Side-chain swaps in a minibinder against Abasic site processing protein

A phenylalanine on a strand of Abasic site processing protein forms, with a nearby isoleucine, a hydrophobic patch in a site bordered by lysines. A 78-residue minibinder is modelled against this surface.

Target sequence: MEEKNMCGRYFFDLSSRELKDYYDQVIPNATSKQIRVGYNEIFPSNHVVTLAVNQESKIVPGVTKWGFHGFKKGQLMINARAETVEEKKTFSKAFRETRCVFPLSGFYEWDSEKRKLLFTSSESDVFYLGGFYRIHKTGAGFETESIIMTTKPNESVSSIHDRMPLIIQKDHIEKWITELDFARNYLTAGMPELCRTEVTK

Starting binder: MTLRQLLFWIVQSADVASVEQLEEMLFLMAQAIEKYASRGEDDKDDDDDFTLDDLKEMYQDLQKLYDEKKKEEKKRKR

Structure prediction before any mutation:
Amino acid sequence: MEEKNMCGRYFFDLSSRELKDYYDQVIPNATSKQIRVGYNEIFPSNHVVTLAVNQESKIVPGVTKWGFHGFKKGQLMINARAETVEEKKTFSKAFRETRCVFPLSGFYEWDSEKRKLLFTSSESDVFYLGGFYRIHKTGAGFETESIIMTTKPNESVSSIHDRMPLIIQKDHIEKWITELDFARNYLTAGMPELCRTEVTK
Amino acid sequence: MTLRQLLFWIVQSADVASVEQLEEMLFLMAQAIEKYASRGEDDKDDDDDFTLDDLKEMYQDLQKLYDEKKKEEKKRKR
């Protein structure tokens, strides 16, 4: 299983006012729980800023641990393919009921020469990846675990990787999270073309 | 509000919640536990990542947090 190559690293830049605002909103509760919220380079299993609907039906920032733990020791599922998400028993309920988005500055991929590339939006310093979460009981209490969804790459990504993250346009976030039929239709949406730059030192 | 939305809110905010918010969490959680406990066989075939006992444990933890915060509130008003 070669899932480390599928959108397994992203950039959450605290110099962005929007990302800093989300981060600051989650820090009090996270600090009380002794949870370090990730920023800058984000890895699987990190606790990350995630947007989801709250009890008042408002989209608010929260913290999720990136990755569903599998039944095998050390198994971590960090992505789900949009093409099959409703067919996978592990993902289908969370996709139907508890969708979320991941705000970010960019995501990393490596080309065939192992050069590290950063993919960013041409329109904004922030964009959003679609996903979903589940509430999982651990020995210490409840944990919110999350998954980033992937889809077929467009031309801006396809020469580098055969997958790209599912990108949710900012004005669609509410419908993505709250309207199941909208979310289902979005699974086949075309993605925006991205800019890419080589990360040097 | 679904059970998972309620759980999300509690996990994300209980440690910094006001006394009033904790009261609401406890009220909604009690209702959710009762509903969850009364589920039929068809409803129990859902792929839940938690059990009824897990939900009761969360309620107990919320109760402790509420009691602590309520005690602190009374000290500040004296």

The binder's first helix lays L7 against target I135, F8 against target A52 and Y133, and Q12 against target G62 and V63. An acidic binder loop approaches target K89 and R134, while binder F50 and the third helix gather around the phenylalanine, target F142. Every structure, gain, loss and unchanged result here is computed, not measured. Each step applies swaps to the parent, the best binder so far.

Step 1 introduces R4→Y/Q12→Y/F50→I, and predicted affinity falls. Binder Y4 still touches target K93 and T98 but cannot form the arginine's salt bridge to E97. Binder Y12 stays against target G62 and V63 while losing the hydrogen bond to the V63 backbone, and binder I50 reaches target I135 as well as F142. The polar losses may outweigh the added packing.

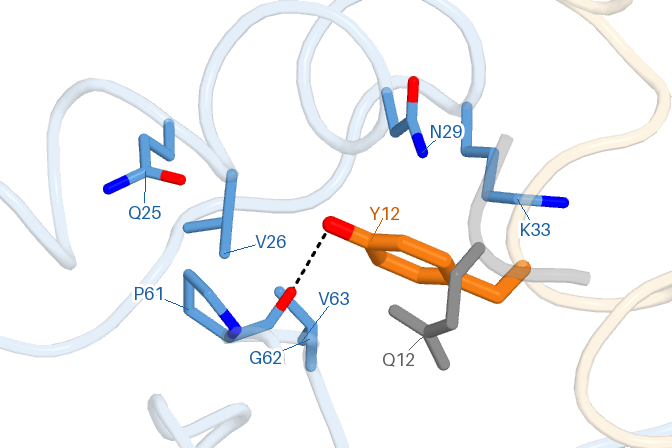
Binder Q12→Y near target N29, G62 and V63, with the old side chain gray, the new one orange and target residues blue. These views use one predicted model apiece and draw its polar contacts as dashes; the description keeps to bonds found in a majority of the models.

In step 2, Q12→K/S13→E/E57→K is predicted to be strongly deleterious. Lysine at binder position 12 gives up the contacts with target G62 and V63, and its neighbor E13 only grazes the target. In the third helix, charge reversal at position 57 removes the salt bridge to target K137. Added lysines plausibly suit this lysine-rich site poorly, though their effects are not separated.

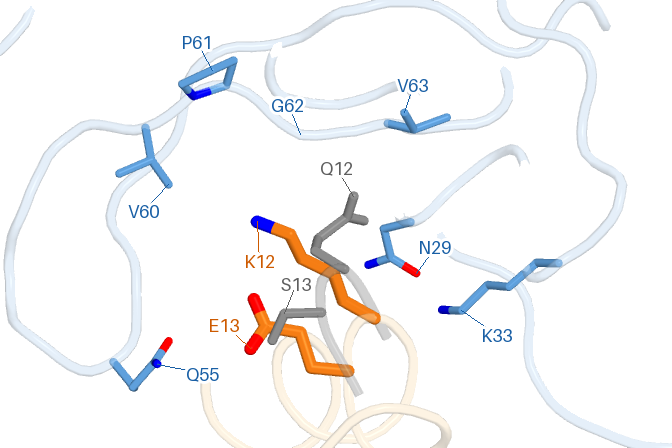
Binder Q12→K/S13→E with target N29, K33, Q55, G62 and V63.

Step 3, K44→D, is expected to reduce affinity. Neither residue at this loop position holds a lasting contact with the target, so the interface does not explain the result. The swap removes the lone positive charge within a run of acidic binder residues, which might alter the loop's shape.

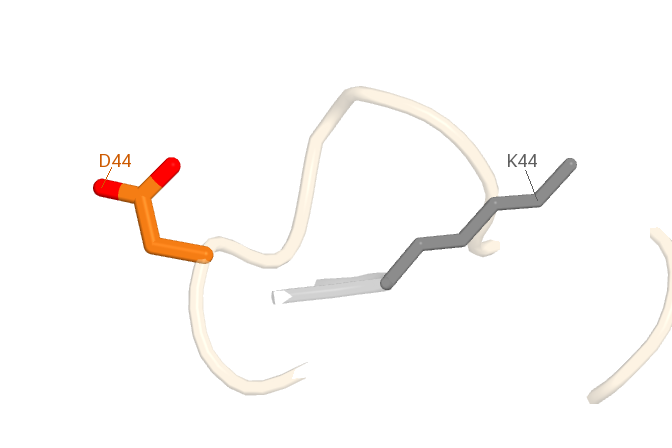
Binder K44→D, with the old binder laid onto the new pose and no target residue close enough to draw.

The calculation disfavors L7→V/D47→E/L55→Y in step 4. The smaller binder V7 still meets target I135, but loop residue E47 leaves target K89 and only brushes K93. In the third helix, Y55 loses the leucine's contact with target F142. Thinner coverage of the hydrophobic patch is one possible cause.

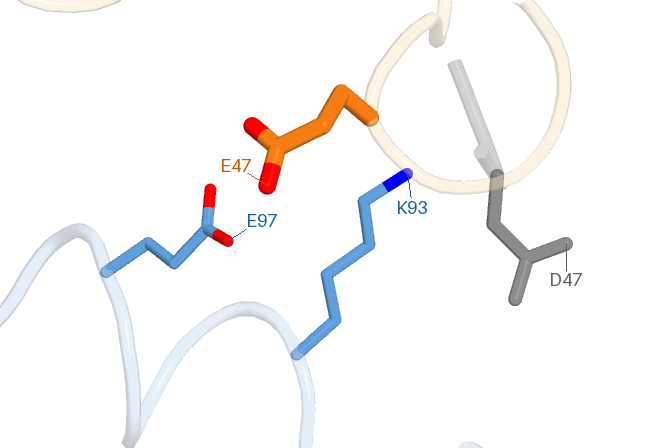
Binder D47→E near target K93 and E97, with the old binder laid onto the new pose.

Step 5 makes R4→E/S13→N/D43→S, which is predicted to be neutral. Binder R4 pairs with target E97 while lying near the like-charged K93; glutamate reverses this, pairing with target K93 while lying near E97. Attraction and repulsion appear simply to trade places. Binder position 13 remains marginal, and position 43 has no persistent target partner.

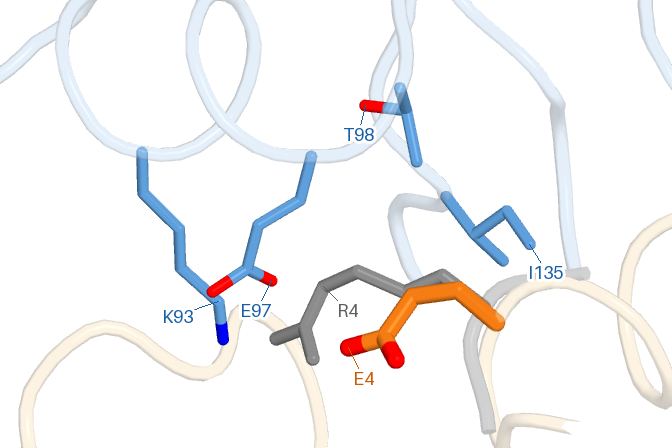
Binder R4→E among target K93, E97, T98 and I135.

L7→K, in step 6, is predicted to diminish binding. The lysine still lies against target I135, but it brings a charge to a hydrocarbon surface that probably suits leucine better. Farther along the first helix, binder Q12 gains a hydrogen bond to target T144 but loses its packing against G62 and V63, suggesting that the disturbance spreads.

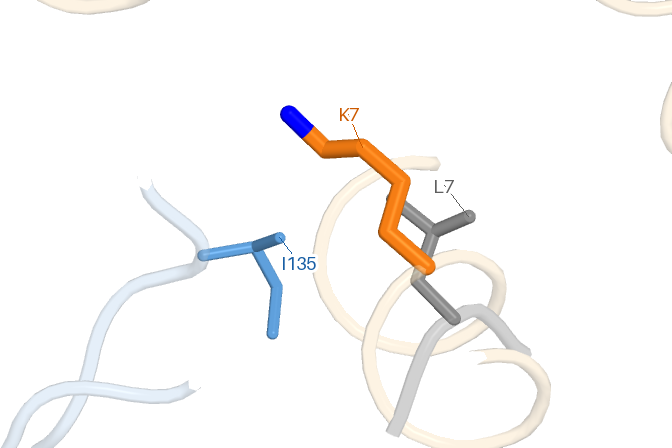
Binder L7→K beside target I135.

With R4→Q/Q12→K/D49→Y in step 7, predicted affinity falls sharply. Binder Q4 and Y49 make new hydrogen bonds to the target backbone but forfeit the salt bridges to target E97 and R134, respectively. As in step 2, binder K12 abandons target G62 and V63, and binder F8 leaves target A52. The recurrence points toward the lysine without isolating it.

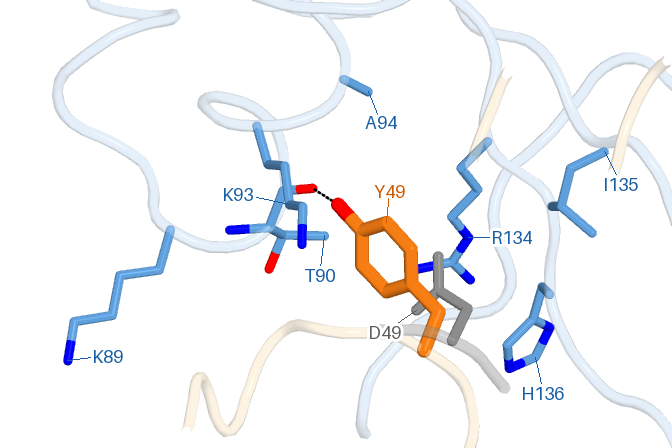
Binder D49→Y with target T90, R134, I135 and H136.

Step 8, S13→A, leaves predicted affinity essentially unchanged. Serine and alanine at this first-helix position both only skim target N29, so the hydroxyl seems to contribute little. The starting design remains the parent.

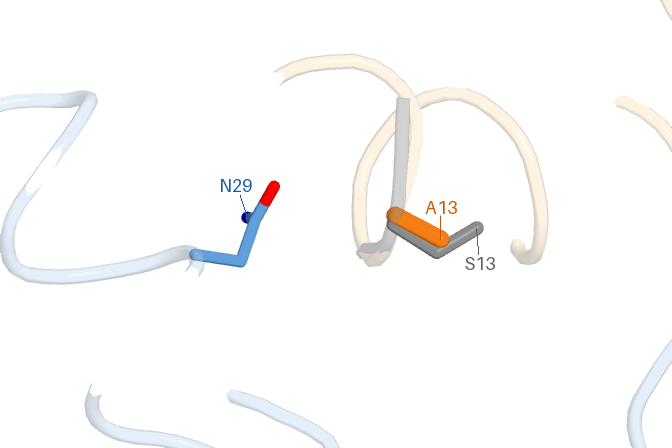
Binder S13→A beside target N29.

In step 9, Q12→N is expected to enhance affinity, and the variant becomes the parent. Asparagine keeps the amide on a side chain one methylene shorter. It preserves the hydrogen bonds to target N29 and the V63 backbone and still touches G62, although it no longer presses against V63. Binder R4 also gains contact with target I135. The shorter amide may let the helix sit more comfortably against the target strand.

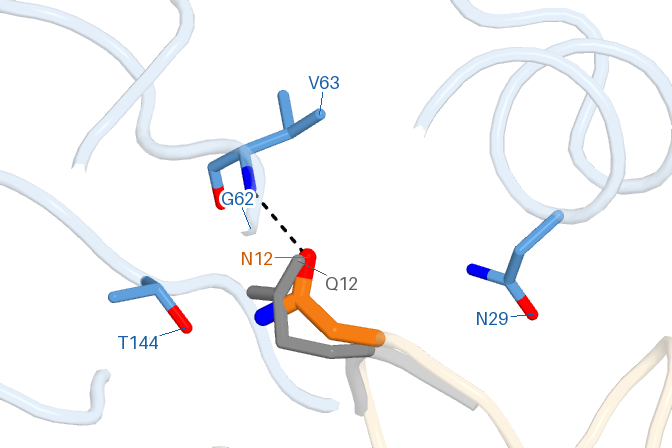
Binder Q12→N with target N29, G62, V63 and T144.

Step 10 applies K44→D to the new parent, and the swap is again disfavored by the calculation. Position 44 still has no stable target partner, but neighboring binder D45 loses contact with target K93. This fits an indirect effect on the acidic loop, although it does not establish one.

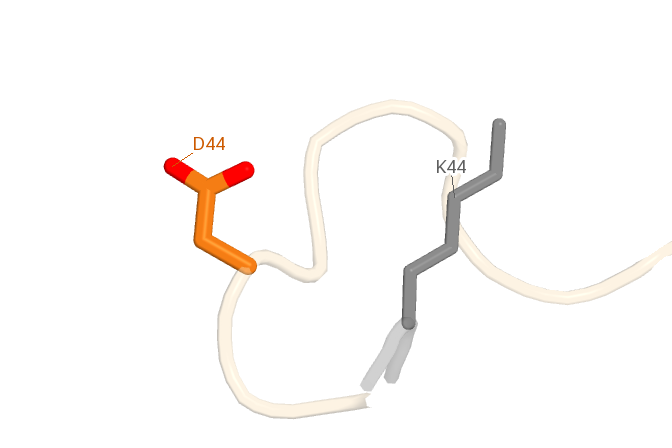
Binder K44→D, with the old binder overlaid on the new pose and no target residue within drawing range.

R4→N/V11→I/F50→Y, in step 11, is predicted to be beneficial, and all three swaps pass into the parent. Binder N4 keeps contact with target I135 without placing a positive charge near K93. The larger binder I11 spans target I135 and F142, where valine reached only F142, and binder Y50 retains the phenylalanine's contacts with both. Binder T2 and Q5 now engage target E97, and binder W9 meets target N54, although binder E57 loses its salt bridge to target K137. Fuller hydrophobic packing and relieved repulsion are plausible contributors, but no single swap can be credited.

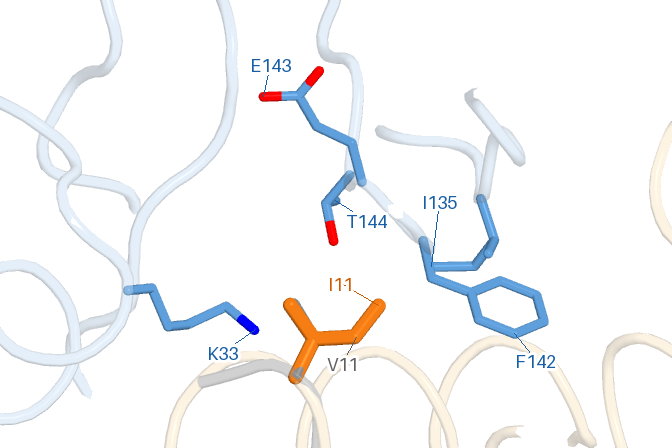
Binder V11→I with target K33, I135, F142 and T144.

Step 12 tests L7→Y/N12→S/D49→H, and predicted affinity drops steeply. Binder Y7 touches target I135 while binder I11 loses that contact, as if crowded out by the ring. Binder S12 keeps its hydrogen bonds but no longer rests on target G62. In the loop, H49 turns to target R134 in place of the aspartate's bonds to H136 and the K137 backbone.

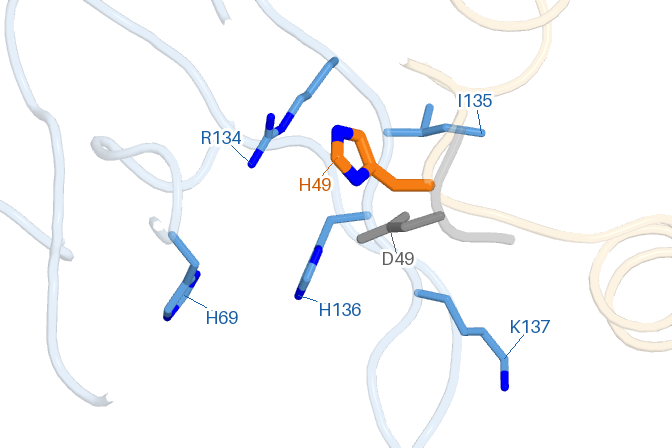
Binder D49→H near target R134, H136 and K137.

In step 13, D49→N is predicted to have little effect and is not retained. The asparagine loses the hydrogen bond to target H136 but stays against it and bonds to target K137 through the backbone. Binder E57 regains its salt bridge to that lysine. A negative charge at position 49 thus appears dispensable.

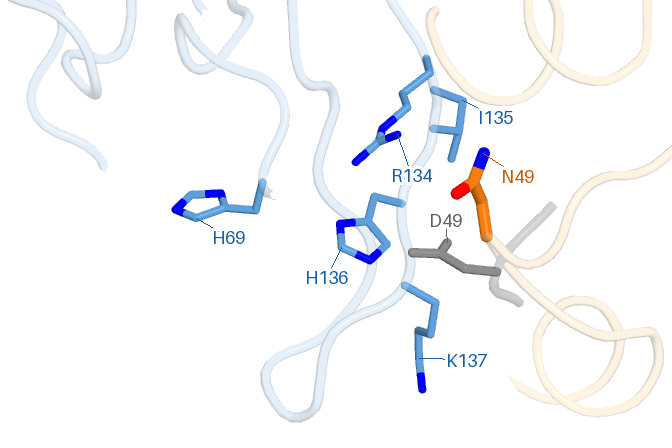
Binder D49→N near target R134, H136 and K137.

F8→L/N12→Q/A14→Q, step 14, is expected to reduce affinity greatly. Binder F8 spans target A52, Y133 and T144, whereas leucine reaches only Y133, suggesting that this surface needs the breadth of a ring. Binder position 12 returns to glutamine, undoing step 9, and loop residue Q14 stays at the fringe. Both helix swaps probably contribute.

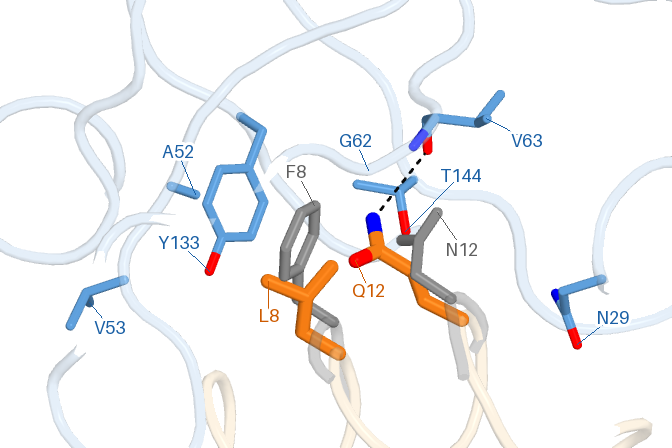
Binder F8→L/N12→Q with target A52, G62, V63, Y133 and T144.

Step 15 brings Q5→L/W9→T/V16→E, a combination predicted to be deleterious. Binder L5 still touches target V53 but has no side-chain amide to bond to the E97 backbone. Binder T9 holds target Q55 yet lacks the tryptophan's reach to N54. Binder E16 keeps the valine's contacts, while E24 in the second helix loses target Q55 and lies near the like-charged E56. The losses around the start of the first helix offer a likely explanation.

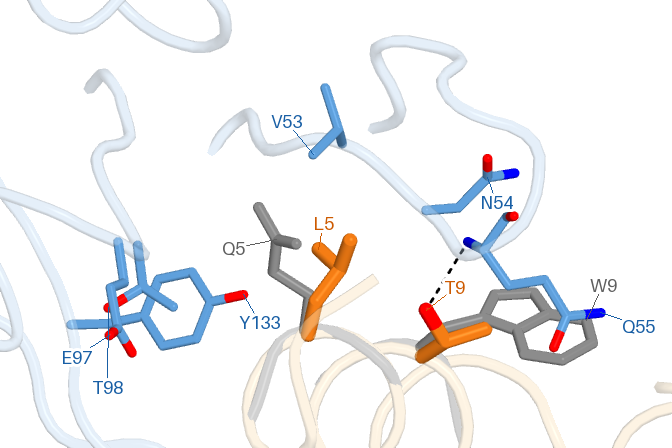
Binder Q5→L/W9→T with target V53, N54, Q55 and E97.

Predicted affinity holds steady with V16→A in step 16, and the parent is kept. Alanine at this loop position meets target P28 and N29 as valine does, and the backbone of binder A14 gains a hydrogen bond to target N29. The valine's branching seems unnecessary here.

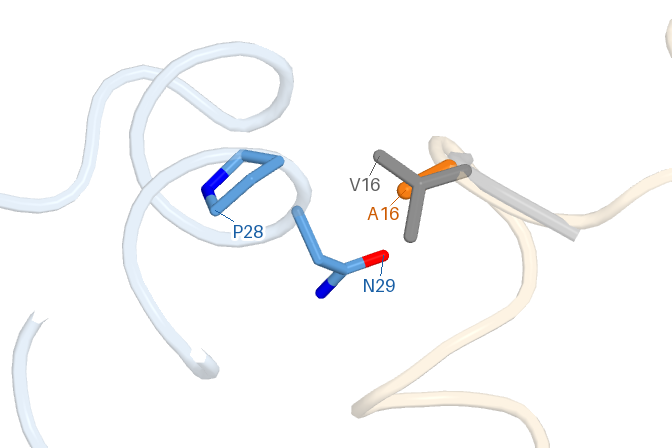
Binder V16→A beside target P28 and N29.

Step 17, D49→T, is neither favored nor disfavored by the calculation and is not carried forward. Threonine remains against target H136, no longer hydrogen bonding to it, and bonds to the backbone of target I135 and K137. The salt bridge from binder E57 to target K137 returns. As in step 13, a small polar residue appears to stand in for aspartate.

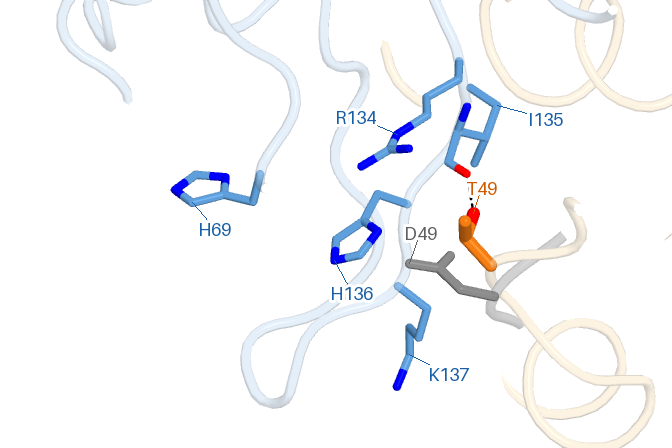
Binder D49→T near target I135, H136 and K137.

In step 18, N4→F/Q5→V/N12→S is predicted to diminish binding severely. Binder F4 spreads from target I135 onto T98 and R134, but binder V5 loses the hydrogen bond to the backbone of target E97. Binder S12 loses both target G62 and the bond to V63. The extra nonpolar contact apparently cannot replace these polar anchors.

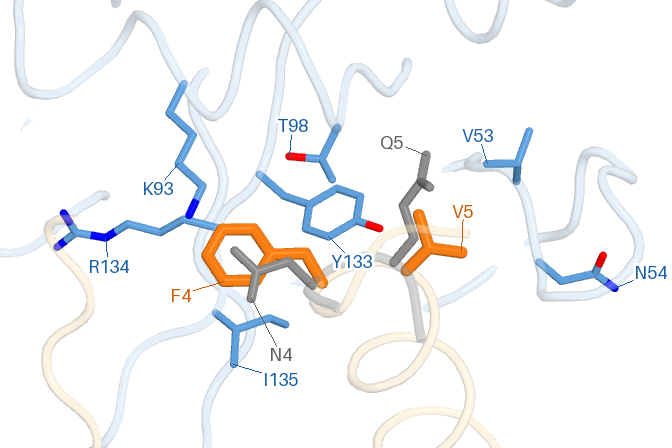
Binder N4→F/Q5→V with target V53, T98, R134 and I135.

The best design overall is the parent from step 11, which carries R4→N/V11→I/Q12→N/F50→Y. Its predicted affinity is far above that of the start, and its interface is modelled with confidence.

Final binder: MTLNQLLFWIINSADVASVEQLEEMLFLMAQAIEKYASRGEDDKDDDDDYTLDDLKEMYQDLQKLYDEKKKEEKKRKR

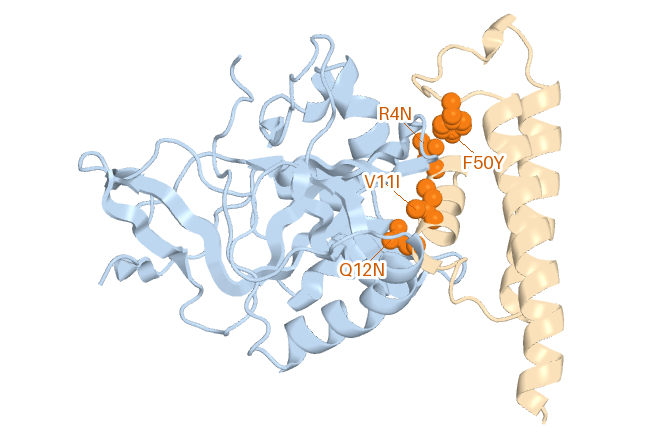
The final complex, with the target pale blue, the binder pale orange and side chains that differ from the start as orange spheres.

The predictions favor a binder whose first helix combines hydrophobic packing with hydrogen bonds to the target backbone. Aliphatic side chains at binder positions 7 and 11 cover target I135, and binder I11, Y50 and M58 surround target F142. Aromatic rings at binder positions 8 and 9 span the adjoining surface, and an amide at position 5 reaches the backbone of target E97, though these preferences rest on combined swaps. The clearest single preference is asparagine over glutamine at binder position 12, facing target G62 and V63. A neutral amide at binder position 4 fits the favored design, in which binder D46 and D48 pair with target K93 and binder D54 with target K137.

Binder positions 13 and 16 tolerate alanine, and position 49 accepts small polar residues. The calculations disfavor lysine at position 7 and aspartate at position 44. They also disfavor the tested combinations that shrink the aromatic residues at 8 or 9, make position 5 nonpolar, or put lysine, tyrosine or serine in place of the amide at 12.